# Side-chain chemistry at a minibinder interface with a HigA antidote protein

A surface that mixes hydrocarbon with charge poses a difficult problem for a binder, which must cover the nonpolar groups without stranding their charged neighbours away from water. The site considered here, on a bacterial addiction module antidote protein of the HigA family, was of this kind. Its helices placed isoleucine and methionine beside acidic and basic side chains, and its loops added proline, lysine and backbone groups available for hydrogen bonding.

The target sequence, possibly one domain of the protein, was: MAMHKPAHPGIILGEDILKEMKITITEGASRLGISRKTLSLVVNGKARIQADLAVKLEIVFNKPSAEHWLRMQSAYDLYYARLKMVA

The starting design, a 91-residue minibinder, was: MSKYQKKLKKFKRLYSEEKIKEELKNYKPEKVELVILSVKGIDENTTAKQIKILIKIYKRSYDAFFPGDPFAESILNQMKILEKLKKEEEQ

This is the structural model for those sequences.
């Protein structure tokens, strides 16, 4: 047990990129080539950022890299998986 | 070319892949590669807003990794570079 509670990477996408750049969910989904429903679930922390979305995020926004998105998702998933084992 | 853009061009030259490889020649290759990737894509066209966004994202993601993790070290290096660029923009 060594790490702080990680933010869900979808929350980071929604708050730190989309809101800051004033990009709506509709516009973001169009630019990313995914459904509005999918993007909404991701930015609300209800769906994972998987490899295909991570690559699309890198293509559209340049940084963070696809690897960075996947590592954020892995850190989140591991934190909560480990928490379940202790609880 | 704006004063900010000139500083970004100078900053990119100072943090070129060649200079990073020279400065980190005694480090493990995978760490050197992570540092190179950390500066990739930042150039004279990068806006101050994009820099501020990246710093916030990296601060939030850094807290999720173990101390000493090579990826966490890459995030720290990227934040240091971005903080320098932000400071130069504010003058």
């Amino acid at each position: 047990m060594a790490m702080h509670k990680p933010a869900h990477p979808g929350i980071i996408l929604g708050e730190d990129i989309l809101k800051e750049m004033k990009i709506t969910i509709t516009e973001g989904a169009s630019r990313l080539g995914i459904s509005r429903k999918t993007l909404s679930l991701v930015v609300n922390g209800k769906a994972r950022i998987q490899a295909d979305l991570a690559v699309k995020l890198e293509i559209v926004f340049n940084k963070p890299s696809a690897e960075h998105w996947l590592r954020m998702q892995s850190a989140y998933d591991l934190y909560y998986a480990r928490l379940k084992m202790v609880a | 070319m704006s004063k900010y853009q000139k500083k970004l061009k100078k900053f990119k030259r100072l943090y070129s892949e060649e200079k990073i490889k020279e400065e980190l020649k005694n480090y493990k290759p995978e760490k050197v590669e992570l540092v190179i990737l950390s500066v990739k894509g930042i150039d004279e066209n990068t806006t101050a807003k994009q820099i501020k966004i990246l710093i916030k994202i990296y601060k939030r993601s850094y807290d999720a990794f173990f101390p000493g993790d090579p990826f966490a070290e890459s995030i720290l290096n990227q934040m240091k570079i971005l903080e320098k660029l932000k400071k130069e923009e504010e003058q």

Each candidate carried a substitution chosen by a script and was compared with the working design, meaning the best design up to that point. All structures and outcomes reflected a computational view of the interface, and none was measured in a laboratory.

## The end of helix 3 and the middle of helix 4

The first candidate changed binder Gly41 to Thr in helix 3, where the glycine backbone had formed a hydrogen bond with target Asn62. The variant was predicted to be about as able to bind as the starting design, and it was not kept. Threonine preserved the backbone bond, which needs no particular side chain. A salt bridge between binder Arg60 and target Glu15 disappeared without evident cost.

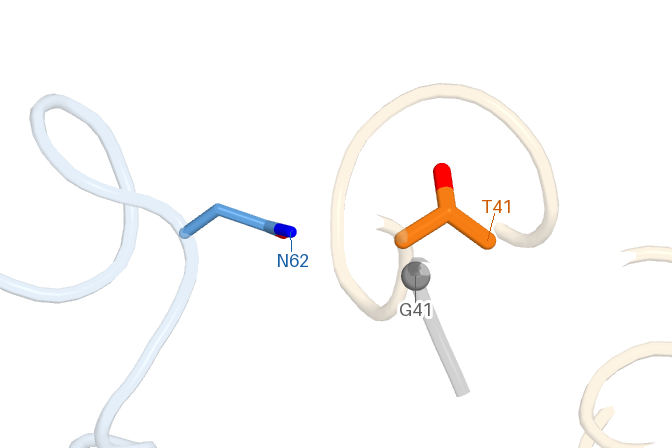
Binder Gly41 to Thr, with the old residue in gray, the new side chain in orange and target Asn62 in blue. Each close-up shows one of several predicted models, with close polar atoms joined by dashes; the description keeps to bonds found in a majority of the models.

In helix 4, binder Ile53 to Tyr replaced a side chain that had rested against target Glu20 and Met21. The modelled association was on par with that of the working design, which stayed unchanged. Tyrosine lay against target Ile17 and Met21, while other contacts along the helix were both gained and lost. The position apparently had room for a larger, largely nonpolar group.

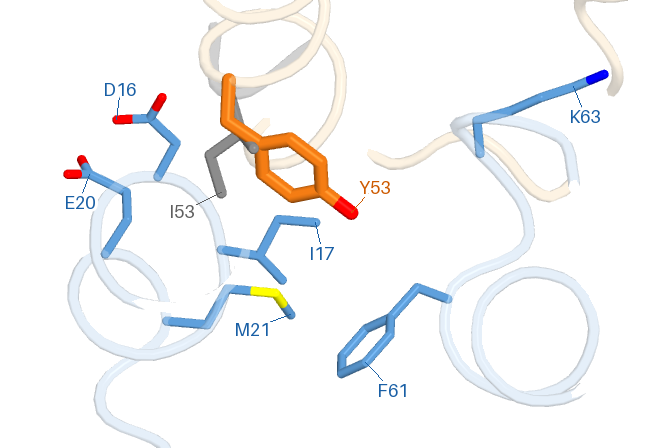
Binder Ile53 to Tyr, with target Ile17, Glu20, Met21 and their neighbours.

Binder Gly41 to Ile returned to the residue whose backbone bonded to target Asn62. Modelled in complex, this variant seemed a far stronger binder, and it became the working design. Isoleucine only grazed target Asn62 and Lys63, and the bridge from binder Arg60 to target Glu15 was again absent. These contacts did not explain so large a gain.

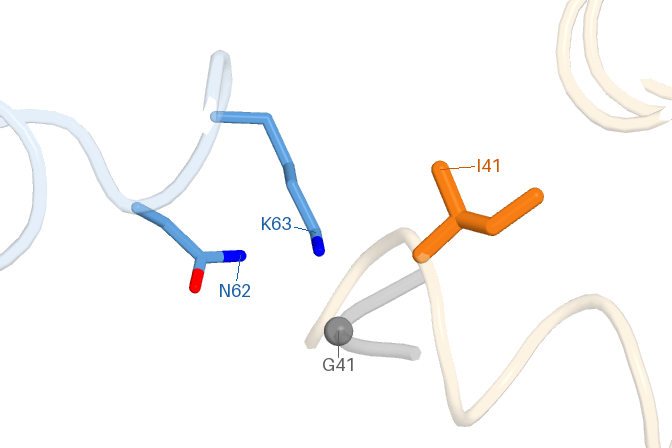
Binder Gly41 to Ile beside target Asn62 and Lys63.

Binder Ile57 to Asn altered a helix 4 residue that had nestled among target Ile12, Asp16, Ile17 and Pro64. The computed complex appeared far less stable, and the substitution was discarded. The binder could no longer be placed reliably on the target. A polar amide was probably a poor replacement for hydrocarbon in this mostly nonpolar patch, where it would shed water with little compensation.

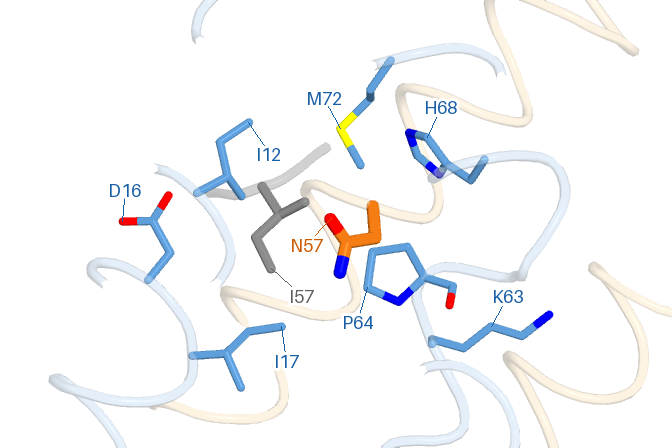
Binder Ile57 to Asn, laid onto the earlier design's pose, among target residues including Ile12, Asp16, Ile17 and Pro64.

## The ends of helix 4 and the adjoining loop

Binder Phe65 to Tyr added a hydroxyl to a ring that had contacted target Arg71 and Ala75. Predicted binding deteriorated sharply, so phenylalanine stayed. Tyrosine still touched target Ala75, but it formed a hydrogen bond to the backbone of Arg71 in place of the earlier packing. The new bond may not have repaid the cost of desolvating and accommodating the hydroxyl.

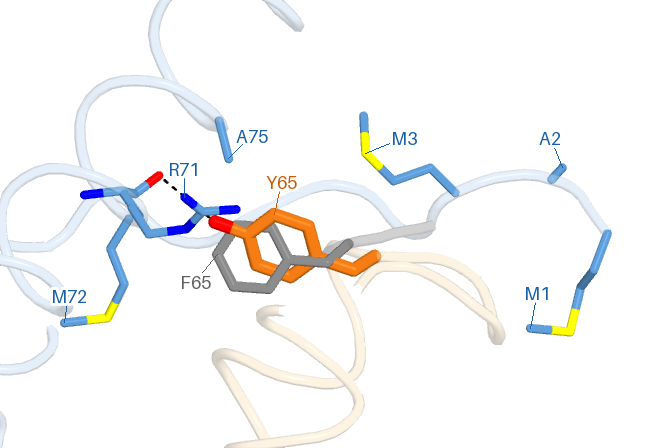
Binder Phe65 to Tyr, with target Arg71, Met72, Ala75 and the target's first residues.

At the other end of the helix, binder Lys49 to Ile replaced a hydrogen bond donor to the backbone of target Glu20. The expected affinity fell steeply, and lysine was retained. Isoleucine scarcely reached Glu20, although binder Tyr58 gained contact with target Pro64. In this pose, a short hydrocarbon presumably could not stand in for the long, amine-tipped side chain.

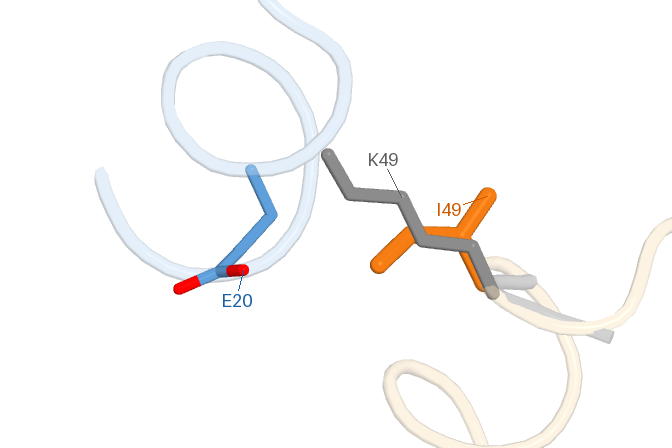
Binder Lys49 to Ile near target Glu20.

Binder Phe65 to Ile exchanged the ring lying against target Arg71 and Ala75 for a branched aliphatic group. The substitution was predicted to leave the binder far less able to bind, and it was set aside. Isoleucine found no lasting contact with the target. Together with the tyrosine result, this suggested that the position depended on both the reach of a ring and a nonpolar tip.

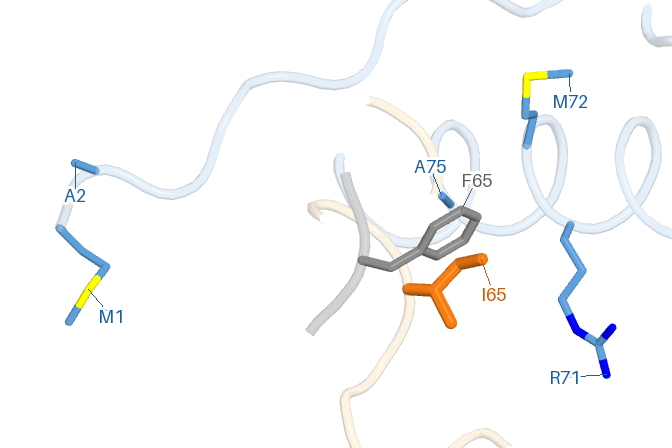
Binder Phe65 to Ile, with target Met1, Ala2, Arg71, Met72 and Ala75.

In the following loop, binder Phe66 to His changed a residue that had touched target Met1. The computed association was disfavored relative to the working design, which was kept. Histidine leaned on target Met3 instead. Its smaller, more polar ring may have been a poorer partner for these methionines.

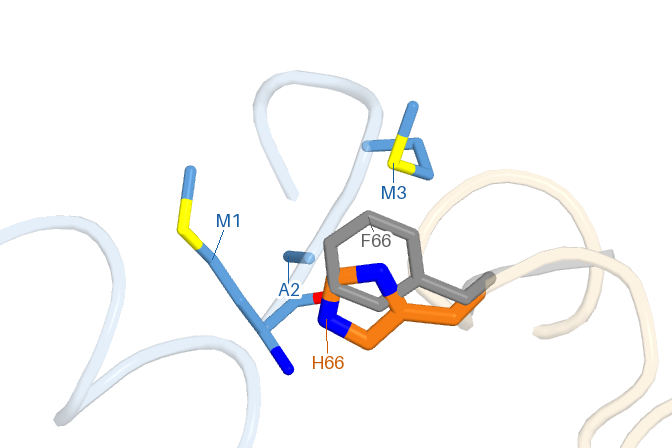
Binder Phe66 to His beside target Met1, Ala2 and Met3.

## The central face and the target loop around Lys63

Binder Ser61 to Val removed a helix 4 hydroxyl from a residue that had hydrogen bonded to target His68 and lain against His68 and Met72. In the modelled complex the variant seemed a much stronger binder, and it became the working design, now carrying both Ile41 and Val61.

Valine itself held no persistent target contact, but the pose shifted. Binder Lys28 came against target Arg82 despite their like charges, and binder Glu30 met target Ala75. Binder Lys49 lost its bond to target Glu20, while target Asp16 lost its salt bridge with binder Lys56 and its contact with binder Ile57. The gain therefore probably came from a different seating of the whole binder, perhaps permitted by release of the serine's hydrogen bond.

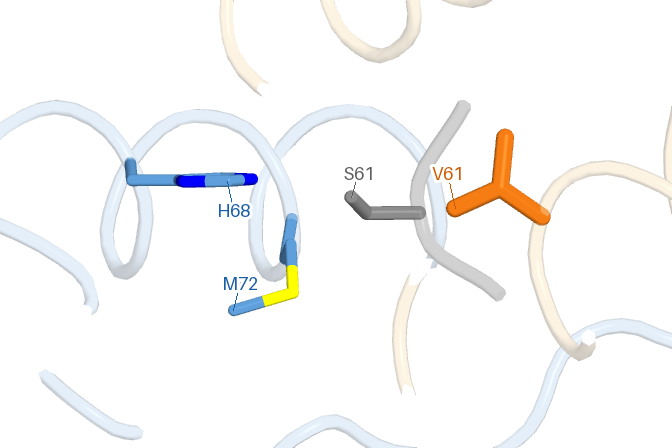
Binder Ser61 to Val, with target His68 and Met72.

Binder Ile53 to Met varied a residue that still touched target Glu20 and Met21. The predicted complex appeared about as stable as before, and isoleucine remained. Methionine reached target Ile17 and Lys63 instead, and the salt bridge from binder Lys52 to target Glu20 was among the contacts lost. As with tyrosine, one set of packing partners seemed able to replace another.

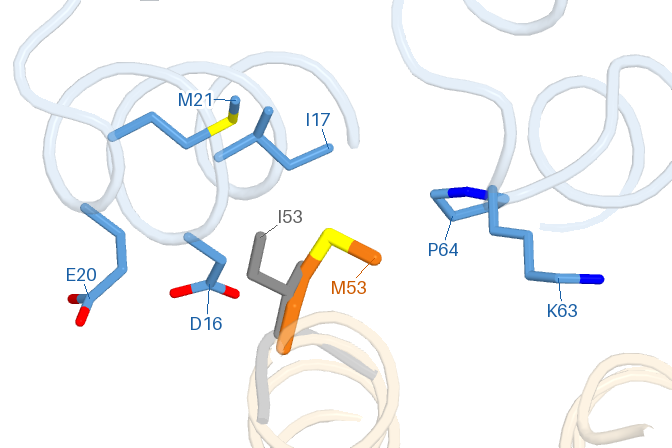
Binder Ile53 to Met among target residues including Ile17, Glu20, Met21 and Lys63.

Binder Gln50 to Tyr replaced a helix 4 amide that had hydrogen bonded to target Asn62. Computed binding deteriorated greatly, and the candidate was dropped. Tyrosine merely brushed target Met21 and Phe61, the pose moved, and binder Thr46 parted from target Lys63. The bulky ring probably could not fit where the flexible amide had met the target loop.

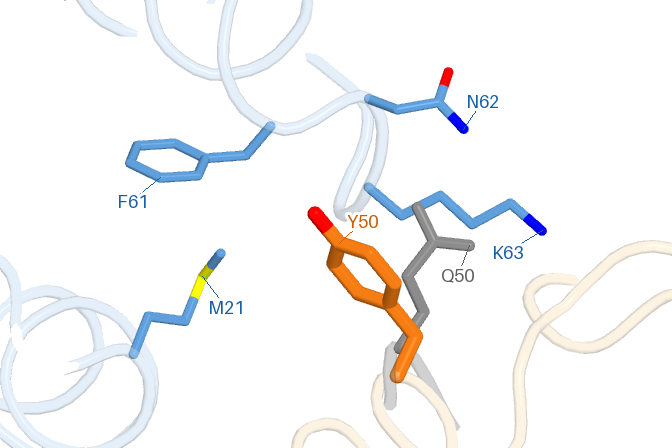
Binder Gln50 to Tyr, with target Met21, Phe61, Asn62 and Lys63.

Binder Ile41 to Gly reversed the earlier substitution at a residue that now both rested against target Lys63 and formed a backbone hydrogen bond to it. Predicted affinity held roughly steady, and the working design kept isoleucine. Glycine maintained the backbone bond but not the packing. The earlier advantage of isoleucine thus seemed to depend on context, having faded once Val61 and the shifted pose were present.

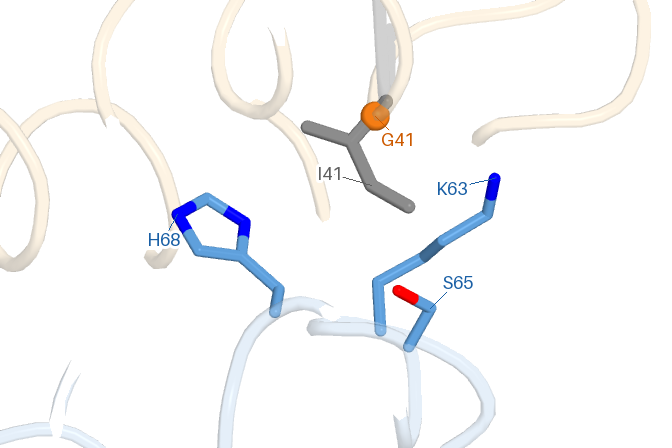
Binder Ile41 to Gly near target Lys63, Ser65 and His68.

Binder Ile57 to Arg put a charge where isoleucine had contacted target Ile12 and Pro64. The variant was expected to be much less able to bind, and it was not carried forward. No dependable arrangement of the complex emerged. Since asparagine had behaved similarly, the likeliest inference was that this patch required a nonpolar partner in either pose.

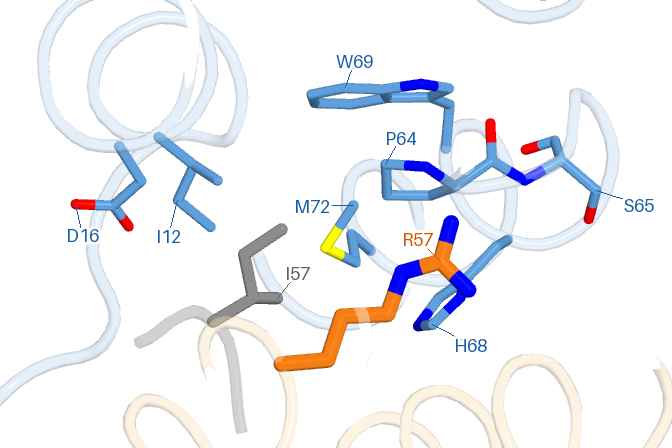
Binder Ile57 to Arg, laid onto the earlier design's pose, with target residues including Ile12, Pro64, His68 and Trp69.

## The target's amino terminus and the helix 3 flank

Binder Ala64 to Met lengthened a helix 4 side chain that had sat against target Pro6. The modelled association was strongly disfavored, so alanine stayed. Methionine settled on no target residue, and contacts elsewhere were lost, including those of binder Thr46 with target Lys63 and binder Ile53 with target Glu20. The space beside the proline may have suited little more than a methyl group.

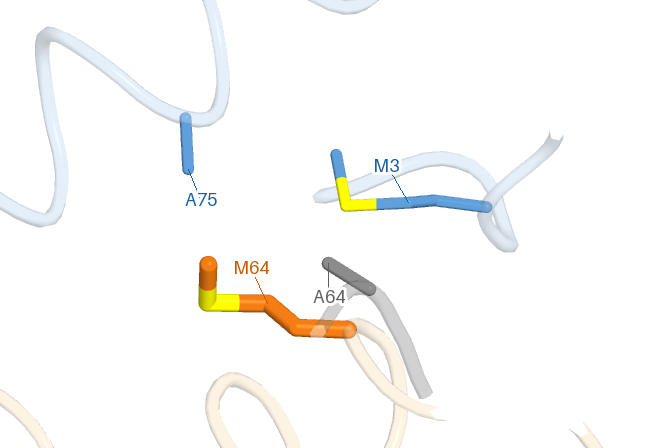
Binder Ala64 to Met, with the old binder laid onto the new pose, near target Met3 and Ala75.

Binder Lys28 to Arg conserved the positive charge of a loop residue lying against target Arg82. As modelled, the variant seemed little different as a binder, and lysine was kept. Arginine reproduced both the packing and the close approach of like charges, which plausibly left their balance unchanged.

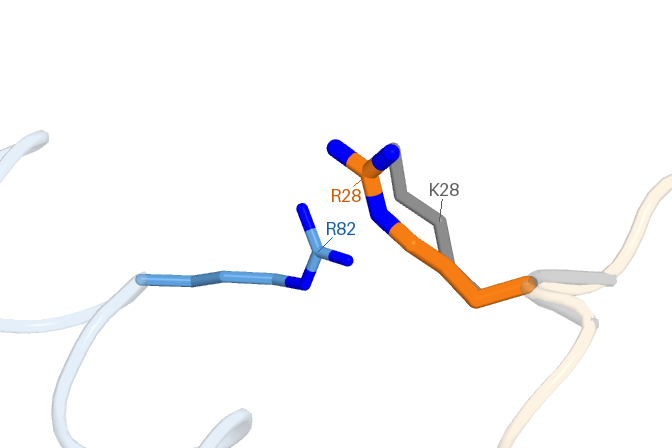
Binder Lys28 to Arg beside target Arg82.

Binder Ala64 to Asn introduced an amide at the contact with target Pro6. The computed complex appeared less stable, and the substitution was not retained. Asparagine kept the proline contact and added a hydrogen bond to the backbone of target Ala7, but binder Ile53 again left target Glu20. The penalty was milder than for methionine, consistent with a cramped position where a new bond only partly offset added bulk.

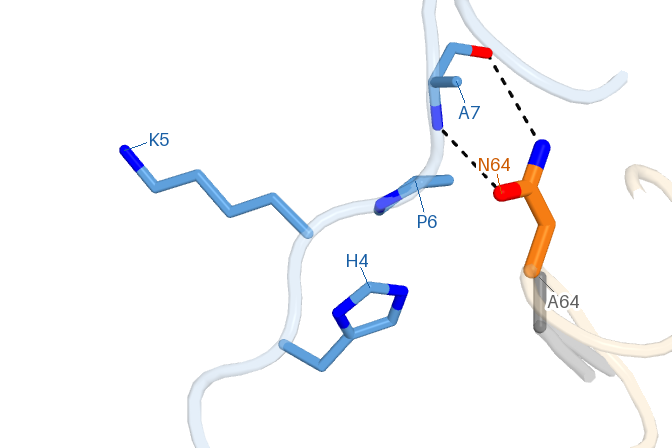
Binder Ala64 to Asn, with target His4, Lys5, Pro6 and Ala7.

Binder Ile41 to Arg changed the residue that engaged target Lys63 through both backbone and side chain. Predicted binding deteriorated markedly, leaving the working design as it was. Arginine kept the backbone bond and touched target Lys63 and Ser65, but it brought its positive charge close to that of the lysine. Because uncharged glycine had been tolerated in the same background, repulsion or crowding was a likelier cause than the loss of isoleucine.

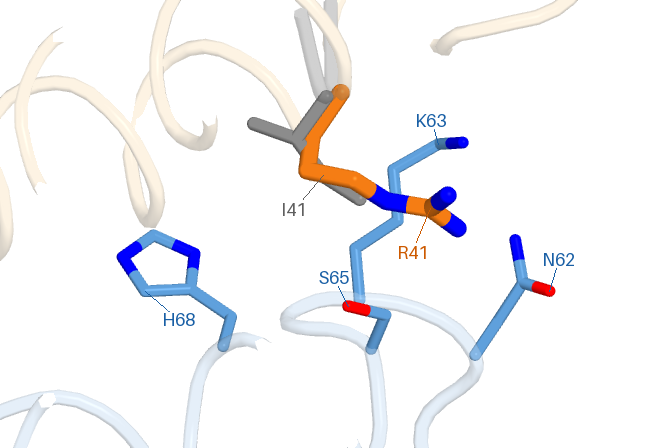
Binder Ile41 to Arg, with target Asn62, Lys63, Ser65 and His68.

Binder Leu37 to Glu placed a carboxylate in helix 3, where leucine had lain across target His68 and Arg71. The expected affinity fell sharply, and leucine was retained. Glutamate hydrogen bonded to target Ser65 and still touched His68, but the Arg71 contact vanished, as did that between binder Leu34 and target Ala75. Although these target side chains were polar, they seemed better served by hydrocarbon packed along them than by a charge.

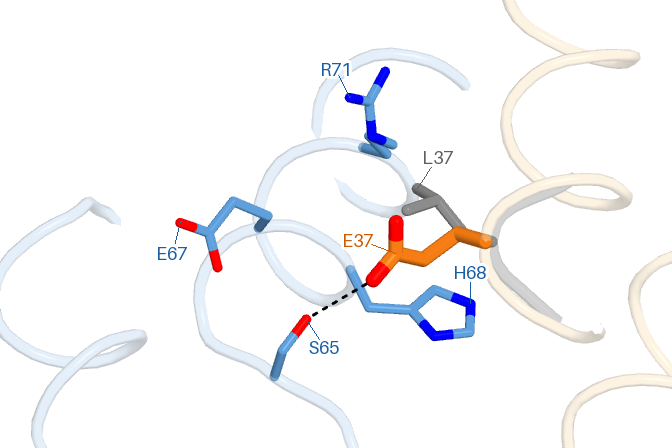
Binder Leu37 to Glu among target Ser65, Glu67, His68 and Arg71.

## The interface as a whole

The best design overall carried Gly41 to Ile and Ser61 to Val. It was predicted to bind far better than the starting design, and its interface was modelled with confidence.

Its sequence was: MSKYQKKLKKFKRLYSEEKIKEELKNYKPEKVELVILSVKIIDENTTAKQIKILIKIYKRVYDAFFPGDPFAESILNQMKILEKLKKEEEQ

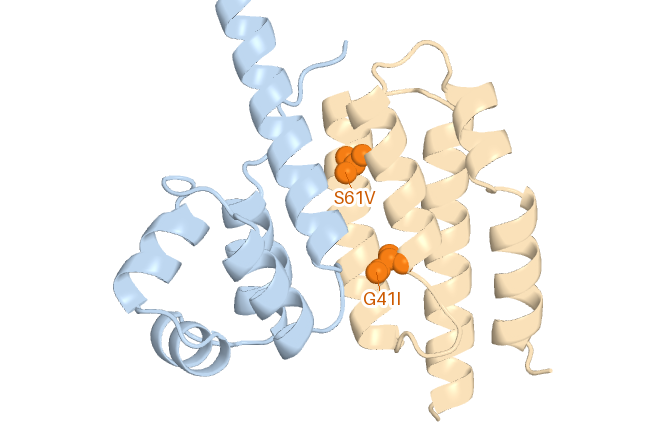
The final complex, with the target in pale blue, the binder in pale orange and the side chains that differ from the start as orange spheres.

The predictions favored a nonpolar face spread over helices 3 and 4. Binder Ile57 covered target Ile12 and Pro64, binder Leu37 lay along target His68 and Arg71, and binder Leu34, which was never varied, met target Arg71, Met72 and Ala75. Near target Pro6, the preferred binder residues were a small alanine at position 64 and phenylalanine at 65, with phenylalanine also preferred to histidine at 66 before the pose shifted. Valine was favored over serine at binder position 61, apparently through its effect on the pose. Position 53 accepted several largely nonpolar side chains, and position 41 accepted isoleucine or glycine once Val61 was present.

Around this face, the predictions favored keeping binder Gln50 opposite target Asn62 and, in the earlier pose, binder Lys49 within reach of the target backbone. Salt bridges completed the rim, although none was tested by direct substitution: binder Glu30 with target Arg82, binder Asp43 with target Lys63, binder Lys52 and Lys56 with target Glu20, and binder Arg60 with target Asp16. The predictions disfavored polar or charged groups at binder position 57, a carboxylate at 37, added bulk at 50 or 64, and arginine at 41. New hydrogen bonds from positions 37, 64 and 65 all accompanied weaker predicted binding, so a well-fitted nonpolar contact there was favored over an extra polar bond.